The surface in question is a mostly helical face of a recombinase domain-containing protein from Flavobacterium, where lysines and other polar side chains lie among small hydrophobic patches. The binder covering it is a nanobody (VHH). All structures and binding outcomes here come from computer prediction, with nothing measured in the lab.

Target sequence: MINDNQKDTIISVLGKHYSPKIIEYLNKKKICNSNGNPFSSASIQKIVSGIQKNDIVELQIVNLVTAVKKRNEKTAKKLQTLL

Starting nanobody: QVQLVESGGGVVQAGGSLRLSCAASGSGYEITNMAWYRQAPGNVRRLVAAILMSTGAANYEDSVRGRFTISRDNAENTVSLQMNSLKPEDTAIYYCNVDAFDEGSLELKNSWGQGTQVTVSS

The predicted pose of the binder on its target:
């Protein structure tokens, strides 16, 4: 289950509109809900808010957030060379 | 570009075992997630197991939990799927899937293997 601190990290890294970004990522990986359909924005919001457990989706969110954080850190280091 | 080499598929009797392997290669990439998917005839491709390469944290589809084990080798960028107690319903094409961070472009890339057939006869 995603806790409040983890939710804050997801929002900080992906933004307030995190659901479309997570959904796009899951679709590229062909990860579907139990009906074989893409996850809805409502389902992603429940998982990120800690209301619904989904171990596979939670692991994929961690992977996505980690990659975006790394990209942001490298971009910030490159921008420092302008000073 | 990440290149994937899958191996280990084949024909086996029910109750038997197979070990699938997938090696990811390519300079300038950090492999972050590796997974196995399968597609049975007439069905959509579904996740079987996934592993986070940094921690070894793994997750499984319910129907394979306790029978299949995903494992990693960070030095070789390889993931394996040990499949025990195989059943006819495990018959499918198994696909390796990889997330890789491209250190040059700073983008997360996703790549699929070409698939390996697993057939479990009764």
């Amino acid at each position: 289950m995603i806790n409040d601190n983890q939710k804050d990290t997801i929002i900080s890294v992906l933004g307030k509109h995190y659901s479309p970004k997570i959904i796009e990522y899951l679709n590229k990986k062909k990860i579907c809900n139990s009906n074989g359909n893409p996850f809805s924005s409502a389902s992603i919001q429940k998982i990120v808010s800690g209301i619904q457990k989904n171990d596979i989706v939670e692991l994929q969110i961690v992977n996505l957030v980690t990659a975006v954080k790394k990209r942001n850190e490298k971009t910030a280091k490159k921008l420092q060379t302008l000073l | 570009q990440v290149q994937l080499v899958e191996s280990g598929g084949g024909v086996v009797q029910a109750g038997g075992s197979l070990r699938l392997s997938c090696a990811a290669s390519g300079s300038g990439y950090e492999i972050t997630n590796m997974a196995w998917y399968r597609q049975a005839p007439g069905n959509v491709r579904r996740l079987v197991a996934a592993i986070l390469m940094s921690t070894g944290a793994a997750n499984y589809e319910d129907s394979v939990r306790g029978r299949f084990t995903i494992s990693r080798d960070n030095a070789e960028n390889t993931v394996s799927l040990q499949m025990n107690s195989l059943k006819p319903e495990d018959t499918a094409i198994y696909y390796c899937n990889v997330d890789a961070f491209d250190e040059g472009s700073l983008e997360l890339k996703n790549s699929w293997g070409q698939g390996t057939q697993v057939t479990v006869s009764s």

Numbering is sequential along each chain, without an antibody numbering scheme. Every change is made in the nanobody, on top of the best design so far.

## Trial 1: L106F

The binder with L106F is predicted to be a weaker hit than the starting design. Neither version settles into a reliable pose, so contacts cannot explain why the aromatic ring fares worse at this CDR3 position. Leu106 stays.

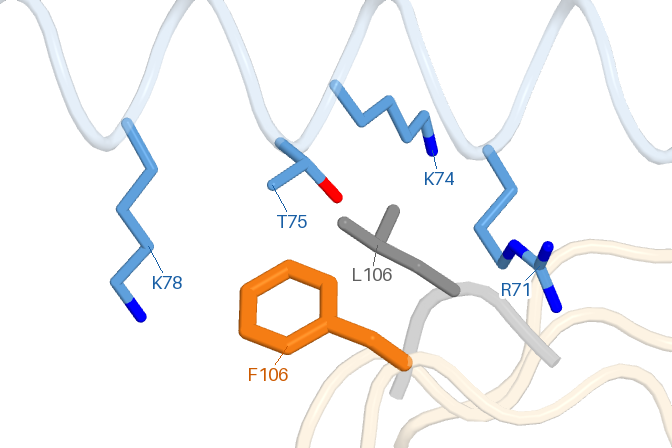
L106F near target Arg71, Lys74, Thr75 and Lys78, with the old side chain in gray, the new one in orange and the target's residues in blue. In every panel, a dashed line is a polar contact in that particular model; the text counts only contacts that most of the models share.

## Trial 2: N110I

Within the binder, N110I increases predicted affinity. The design now has a credible pose, with CDR3's Ile110 resting against target Tyr25, Lys28 and Lys29. Lysine has a long hydrocarbon stem beneath its charge, so this patch plausibly suits isoleucine better than a polar amide. The change is kept.

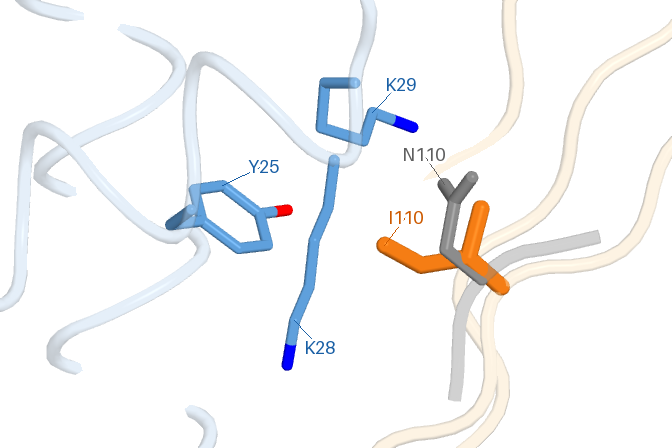
N110I with target Tyr25, Lys28 and Lys29.

## Trial 3: N33Q/F101L

With N33Q/F101L, predicted binding goes up sharply. In CDR1, Asn33 only leans on target Asn63. Gln33, a methylene longer, keeps that contact and reaches hydrogen bonds with target Tyr25 and Gln60.

In CDR3, Phe101 lies against target Lys70, Arg71 and Lys74, whereas Leu101 just grazes Ala67 and Lys70. The binder also loses Glu103's salt bridge to target Lys74, Asn59's contact with target Leu59 and Leu106's with target Lys78. The new hydrogen bonds are the tempting explanation, but the two changes arrive together and share the credit. Both are kept.

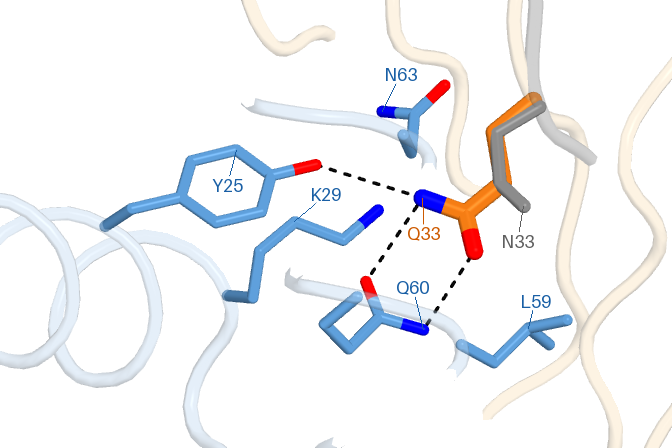
N33Q with target Tyr25, Lys29, Leu59, Gln60 and Asn63.

## Trial 4: Q33N/N97D

Against the best design so far, Q33N/N97D likely loses on binding, and by a lot. Asn33 hydrogen-bonds to target Asn63 but no longer to Tyr25 or Gln60. In CDR3, Asp97 turns Asn97's hydrogen bond with target Lys29 into a salt bridge.

The neighbors shift too: framework Tyr37 leaves target Lys29 for Ile31, binder Thr32 trades its hydrogen bond to target Asn63 for contact with Lys70, and binder Glu30 meets target Lys74. The salt bridge apparently cannot offset the disrupted network, though either change could be responsible. Both are dropped.

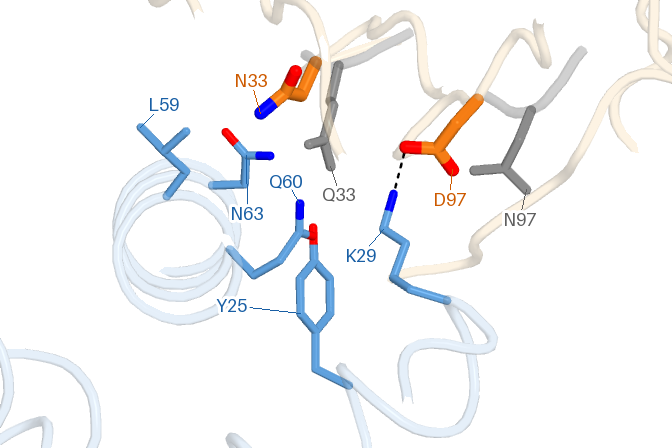
Q33N/N97D with target Tyr25, Lys29, Leu59, Gln60 and Asn63.

## Trial 5: Q33I/D99T

Following Q33I/D99T, the target is expected to be bound far worse, and the model cannot place the binder reliably. CDR3's Asp99 normally hydrogen-bonds to target Tyr25 and Asn63 and forms a salt bridge with Lys29. Threonine lacks that charge, and isoleucine cannot make Gln33's hydrogen bonds, so the pair probably dismantles the polar center of the interface. Neither is kept.

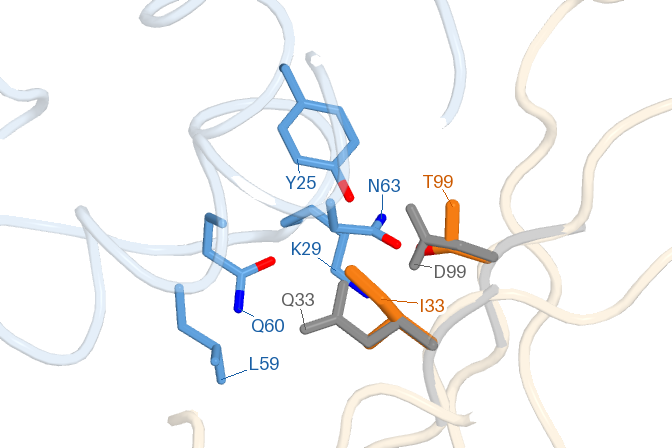
Q33I/D99T laid onto the earlier design's pose, with target Tyr25, Lys29, Leu59, Gln60 and Asn63.

## Trial 6: E103D

E103D leaves predicted binding about as it is. CDR3's Glu103 only brushes target Lys74, while the shorter Asp103 forms a salt bridge with it. Meanwhile binder Asn59 loses touch with target Ile56. Ion pairs near solvent often contribute little, which may be the case here. Glu103 stays.

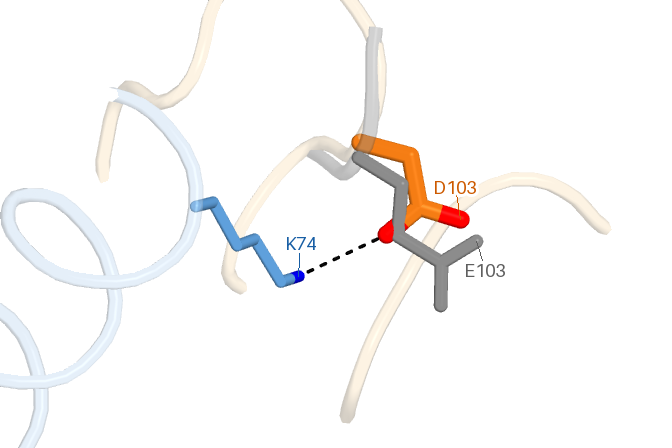
E103D with target Lys74.

## Trial 7: N59R

The binder with N59R is a stronger predicted hit than the best design so far. In CDR2, Asn59 sits against target Asp55 and Ile56, and Arg59 extends that coverage to target Leu59. No salt bridge to Asp55 appears, so the benefit more likely comes from the long side chain lying across the helix. Arg59 is carried forward.

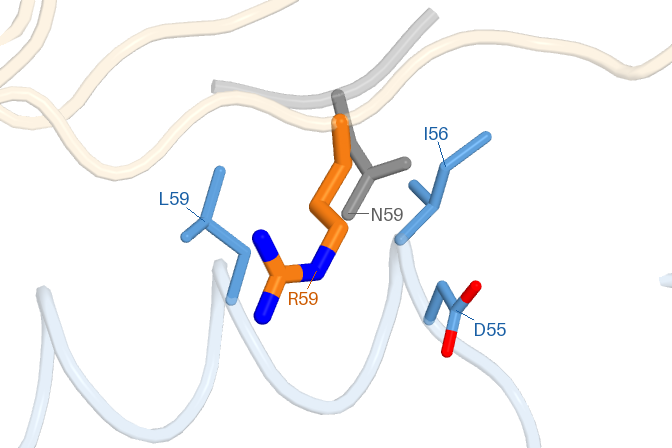
N59R with target Asp55, Ile56 and Leu59.

## Trial 8: L106I

L106I does not appreciably alter the binder's predicted affinity. Leu106 nestles against target Arg71 and Lys74. Ile106 adds Lys70, while binder Ile110 slips away from target Tyr25. These basic side chains seem to accept either aliphatic shape against their stems. Leu106 stays.

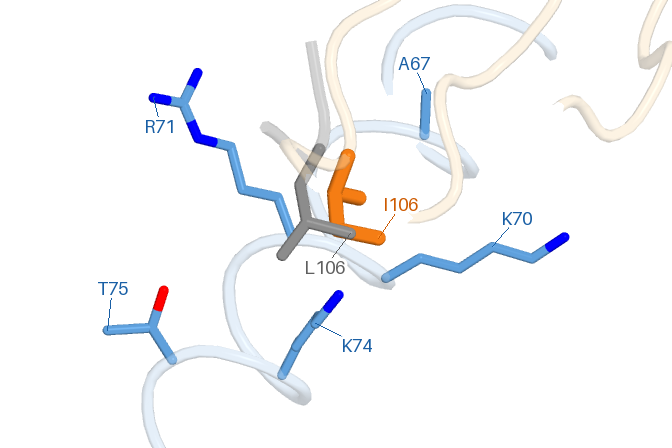
L106I with target Ala67, Lys70, Arg71, Lys74 and Thr75.

## Trial 9: E30D

With E30D, predicted binding stays put. Glutamate and aspartate both make a salt bridge from this CDR1 position to target Lys70, presumably because the flexible lysine can adjust to either length. Glu30 is retained.

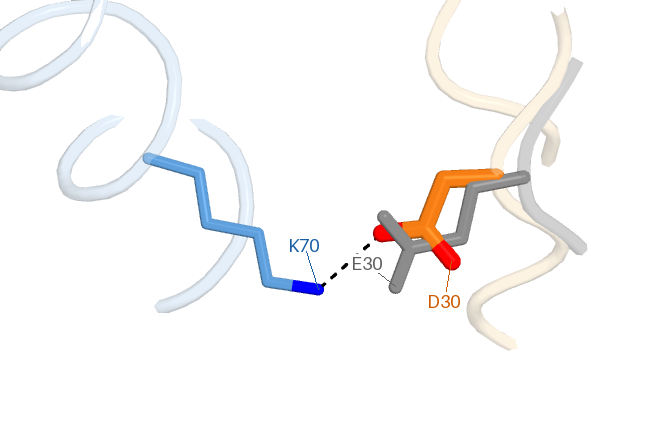
E30D with target Lys70.

## Trial 10: L52P/L108N

Against the best design so far, L52P/L108N likely loses heavily on binding. CDR2's Leu52 had covered target Leu59, Val62 and Asn63, and CDR3's Leu108 had covered target Tyr25 and Ala67. The variant has no dependable pose. Proline is short and constrains the backbone, and asparagine is polar, so either could spoil hydrophobic packing. Both leucines stay.

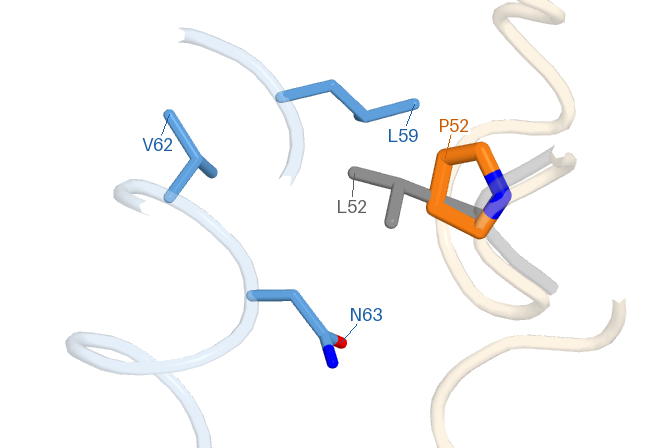
L52P with target Leu59, Val62 and Asn63.

## Trial 11: L52R/D99L

Following L52R/D99L, the target should be bound much worse, according to the model, which again finds no convincing placement. Arginine brings a charge to the position facing target Leu59 and Val62, while leucine removes Asp99's bonds to target Tyr25, Asn63 and Lys29. Each looks mismatched, but their effects cannot be separated. Both are discarded.

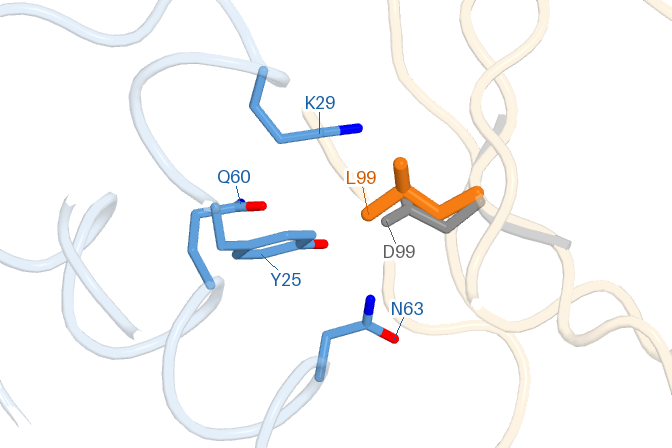
D99L laid onto the earlier design's pose, with target Tyr25, Lys29, Gln60 and Asn63.

## Trial 12: A57S/L106V

A57S/L106V leaves computed binding essentially unchanged. In CDR2, Ser57 skims target Leu59 just as Ala57 does. Val106 keeps Leu106's contacts with target Arg71 and Lys74 and adds Lys70, while binder Leu101 picks up target Ala67. Position 106 again appears tolerant of aliphatic side chains. Neither change is adopted.

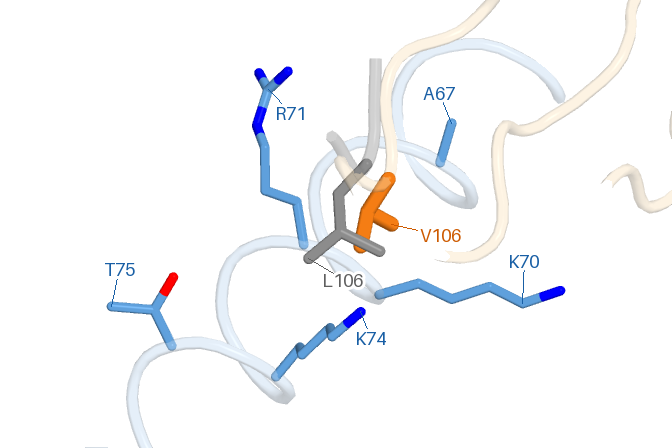
L106V with target Ala67, Lys70, Arg71, Lys74 and Thr75.

## Trial 13: Q33Y

The binder with Q33Y is predicted to be a much weaker hit. Tyr33 presses against target Lys29, Gln60 and Asn63 and still hydrogen-bonds to Gln60, but Gln33's bond to target Tyr25 is gone.

This change stands alone, so it shows that position 33 matters in its own right. A bulky ring apparently cannot substitute for a slim amide that bridges Tyr25 and Gln60. Gln33 stays.

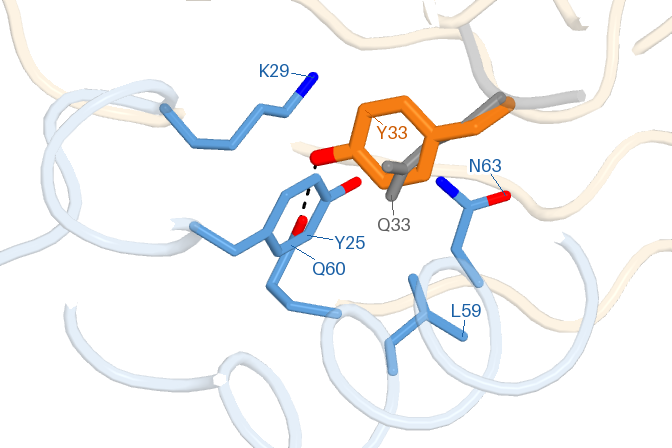
Q33Y with target Tyr25, Lys29, Leu59, Gln60 and Asn63.

## Trial 14: A57N

Within the binder, A57N makes no real difference to predicted affinity. Like alanine, asparagine makes only glancing contact with target Leu59, which suggests that this position lies at the rim of the interface. Ala57 is retained.

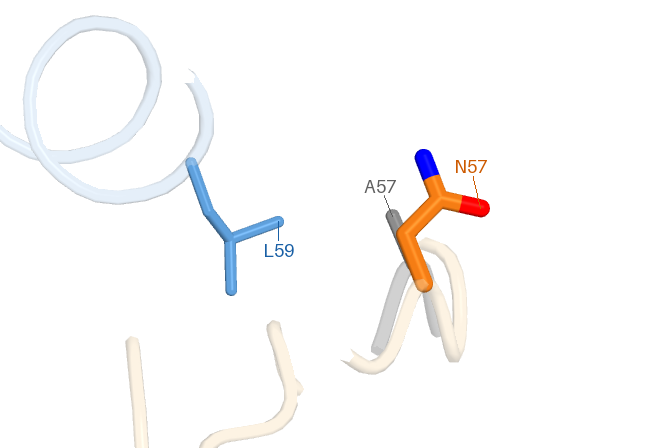
A57N with target Leu59.

## Trial 15: T32D/L108F

With T32D/L108F, predicted binding holds roughly steady. In CDR1, Asp32 exchanges Thr32's hydrogen bond to target Asn63 for a salt bridge to Lys70. Phe108 keeps Leu108's contact with target Ala67 but leaves Tyr25 for Val68 and Arg71.

Binder Glu30 and Arg65 gain salt bridges to target Lys74 and Asp55, respectively, and binder Leu101 moves from target Lys70 to Lys74. However, binder Leu52 loses target Val62, and Ile110 loses target Tyr25. The gains and losses seem to cancel, and the pair is not kept.

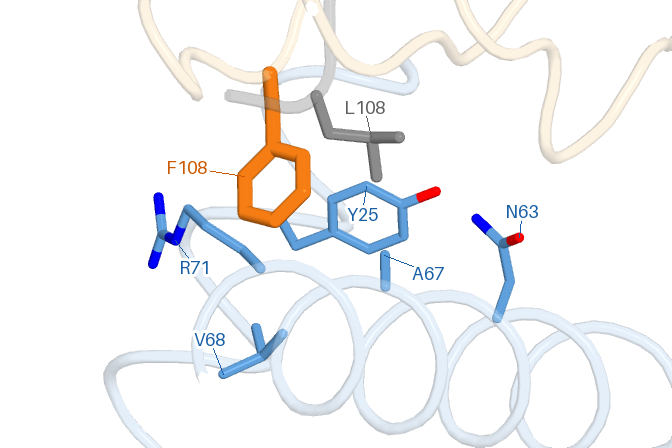
L108F with target Tyr25, Asn63, Ala67, Val68 and Arg71.

## Trial 16: Q33L/L101D

Against the best design so far, Q33L/L101D likely loses on binding by a wide margin. Leu33 still touches target Asn63 but cannot hydrogen-bond to Tyr25 or Gln60. Asp101 swaps Leu101's contact with target Lys70 for a salt bridge to Arg71. Binder Arg59 also comes away from target Ile56, and Leu106 from target Lys74.

The result fits the other losses at position 33, although Asp101 may contribute. Both changes are dropped.

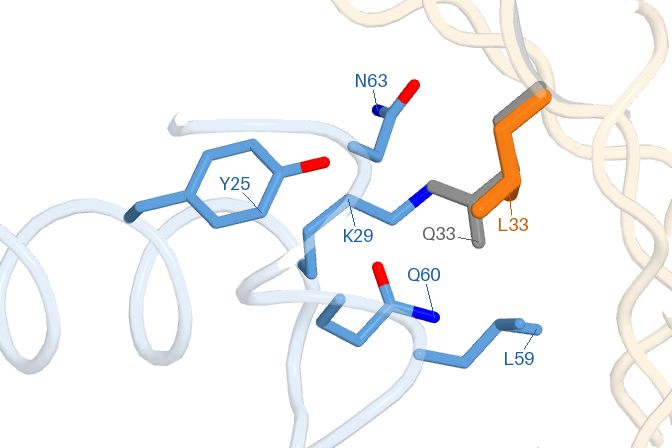
Q33L with target Tyr25, Lys29, Leu59, Gln60 and Asn63.

## Trial 17: L52Q

Following L52Q, the target is predicted to be bound worse than by the best design so far. Leu52 sits snugly on target Leu59, Val62 and Asn63, whereas Gln52 only grazes Leu59, Val62 and Thr66. With nothing else changed, the natural inference is that this patch prefers a hydrophobic partner. Leu52 stays.

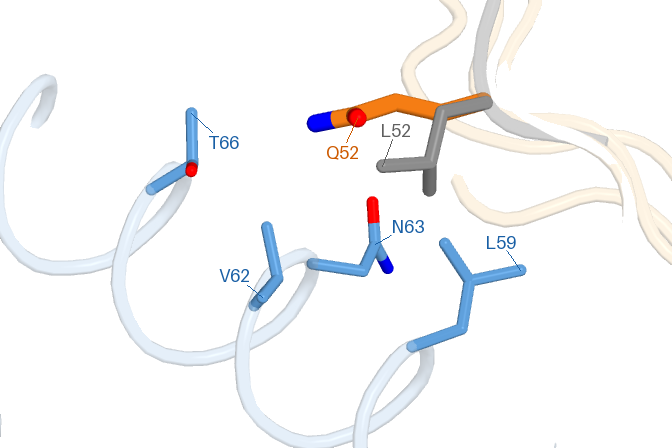
L52Q with target Leu59, Val62, Asn63 and Thr66.

## Trial 18: L52P/A57L

L52P/A57L weakens predicted binding greatly. Pro52 touches target Leu59 but gives up Val62 and Asn63, and Leu57 finds no lasting contact, where Ala57 brushed target Leu59. Binder Gln33 also loses its hydrogen bond to target Tyr25, hinting that a disturbance in CDR2 can spread to the polar center. Proline is the likelier cause, though it is not tested alone. Neither change is kept.

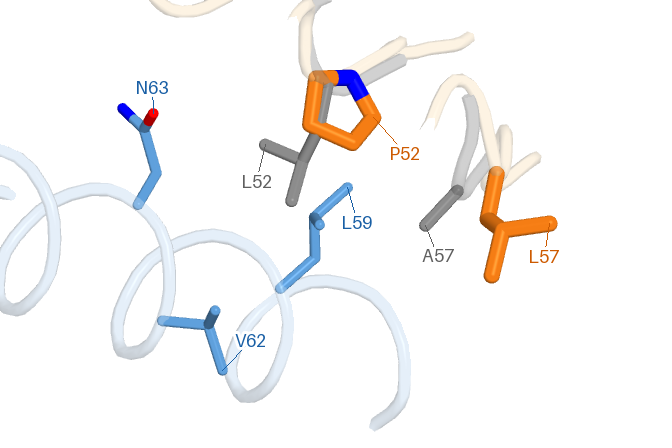
L52P/A57L with target Leu59, Val62 and Asn63.

## Trial 19: E103D

The binder with E103D, now alongside Arg59, is a comparable predicted hit to the best design so far. This time Asp103 merely brushes target Lys74, as Glu103 does. The salt bridge from trial 6 does not recur, suggesting that it is dispensable. Glu103 stays.

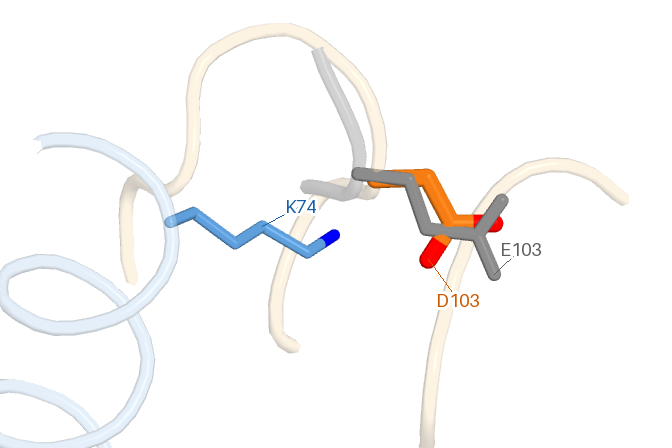
E103D with target Lys74.

## The overall best design

The best design comes from trial 7 and carries N33Q/N59R/F101L/N110I. It has a confidently modelled interface and is predicted to bind far better than the starting nanobody.

Final sequence: QVQLVESGGGVVQAGGSLRLSCAASGSGYEITQMAWYRQAPGNVRRLVAAILMSTGAARYEDSVRGRFTISRDNAENTVSLQMNSLKPEDTAIYYCNVDALDEGSLELKISWGQGTQVTVSS

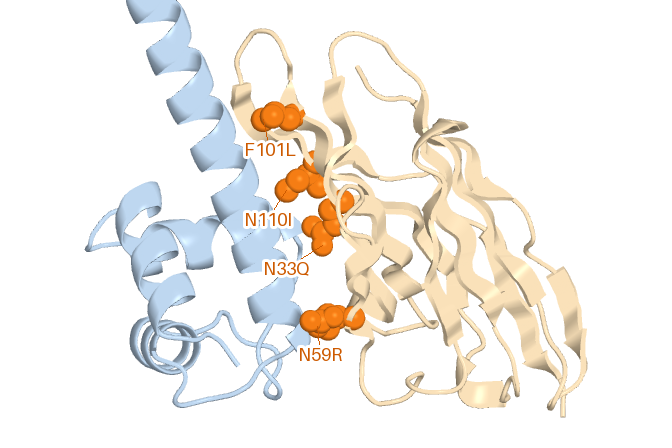
The whole final complex, with the target in pale blue, the binder in pale orange and the side chains that differ from the start as orange spheres.

## What this target wants

The predictions favor a polar center matched to target Tyr25, Lys29, Gln60 and Asn63. Binder Gln33 has the clearest support, since every variant that replaces it fares far worse. Asp99 appears to need its carboxylate for hydrogen bonds and a salt bridge, though it is only ever changed with another residue. Binder Thr32, Asn97 and framework Tyr37 complete the network.

Around that center, the predictions favor side chains that lie against hydrophobic surface: Leu52 on target Leu59 and Val62, Ile110 on target Tyr25 and the stems of Lys28 and Lys29, and the long Arg59 across target Asp55, Ile56 and Leu59. Binder Leu108 covers target Tyr25 and Ala67, while framework Leu47 and Trp112 rest on target Ile56 and Lys30, respectively.

The edges are more forgiving. Binder positions 30 and 103 accept either acid, 57 accepts alanine, serine or asparagine, and 106 accepts leucine, isoleucine or valine.

The predictions argue against shorter, aliphatic or aromatic replacements for Gln33, against polar residues or proline at 52, and probably against losing the acid at 99. They also give little reason to chase the target's positive charges, as no variant that adds a salt bridge improves predicted binding.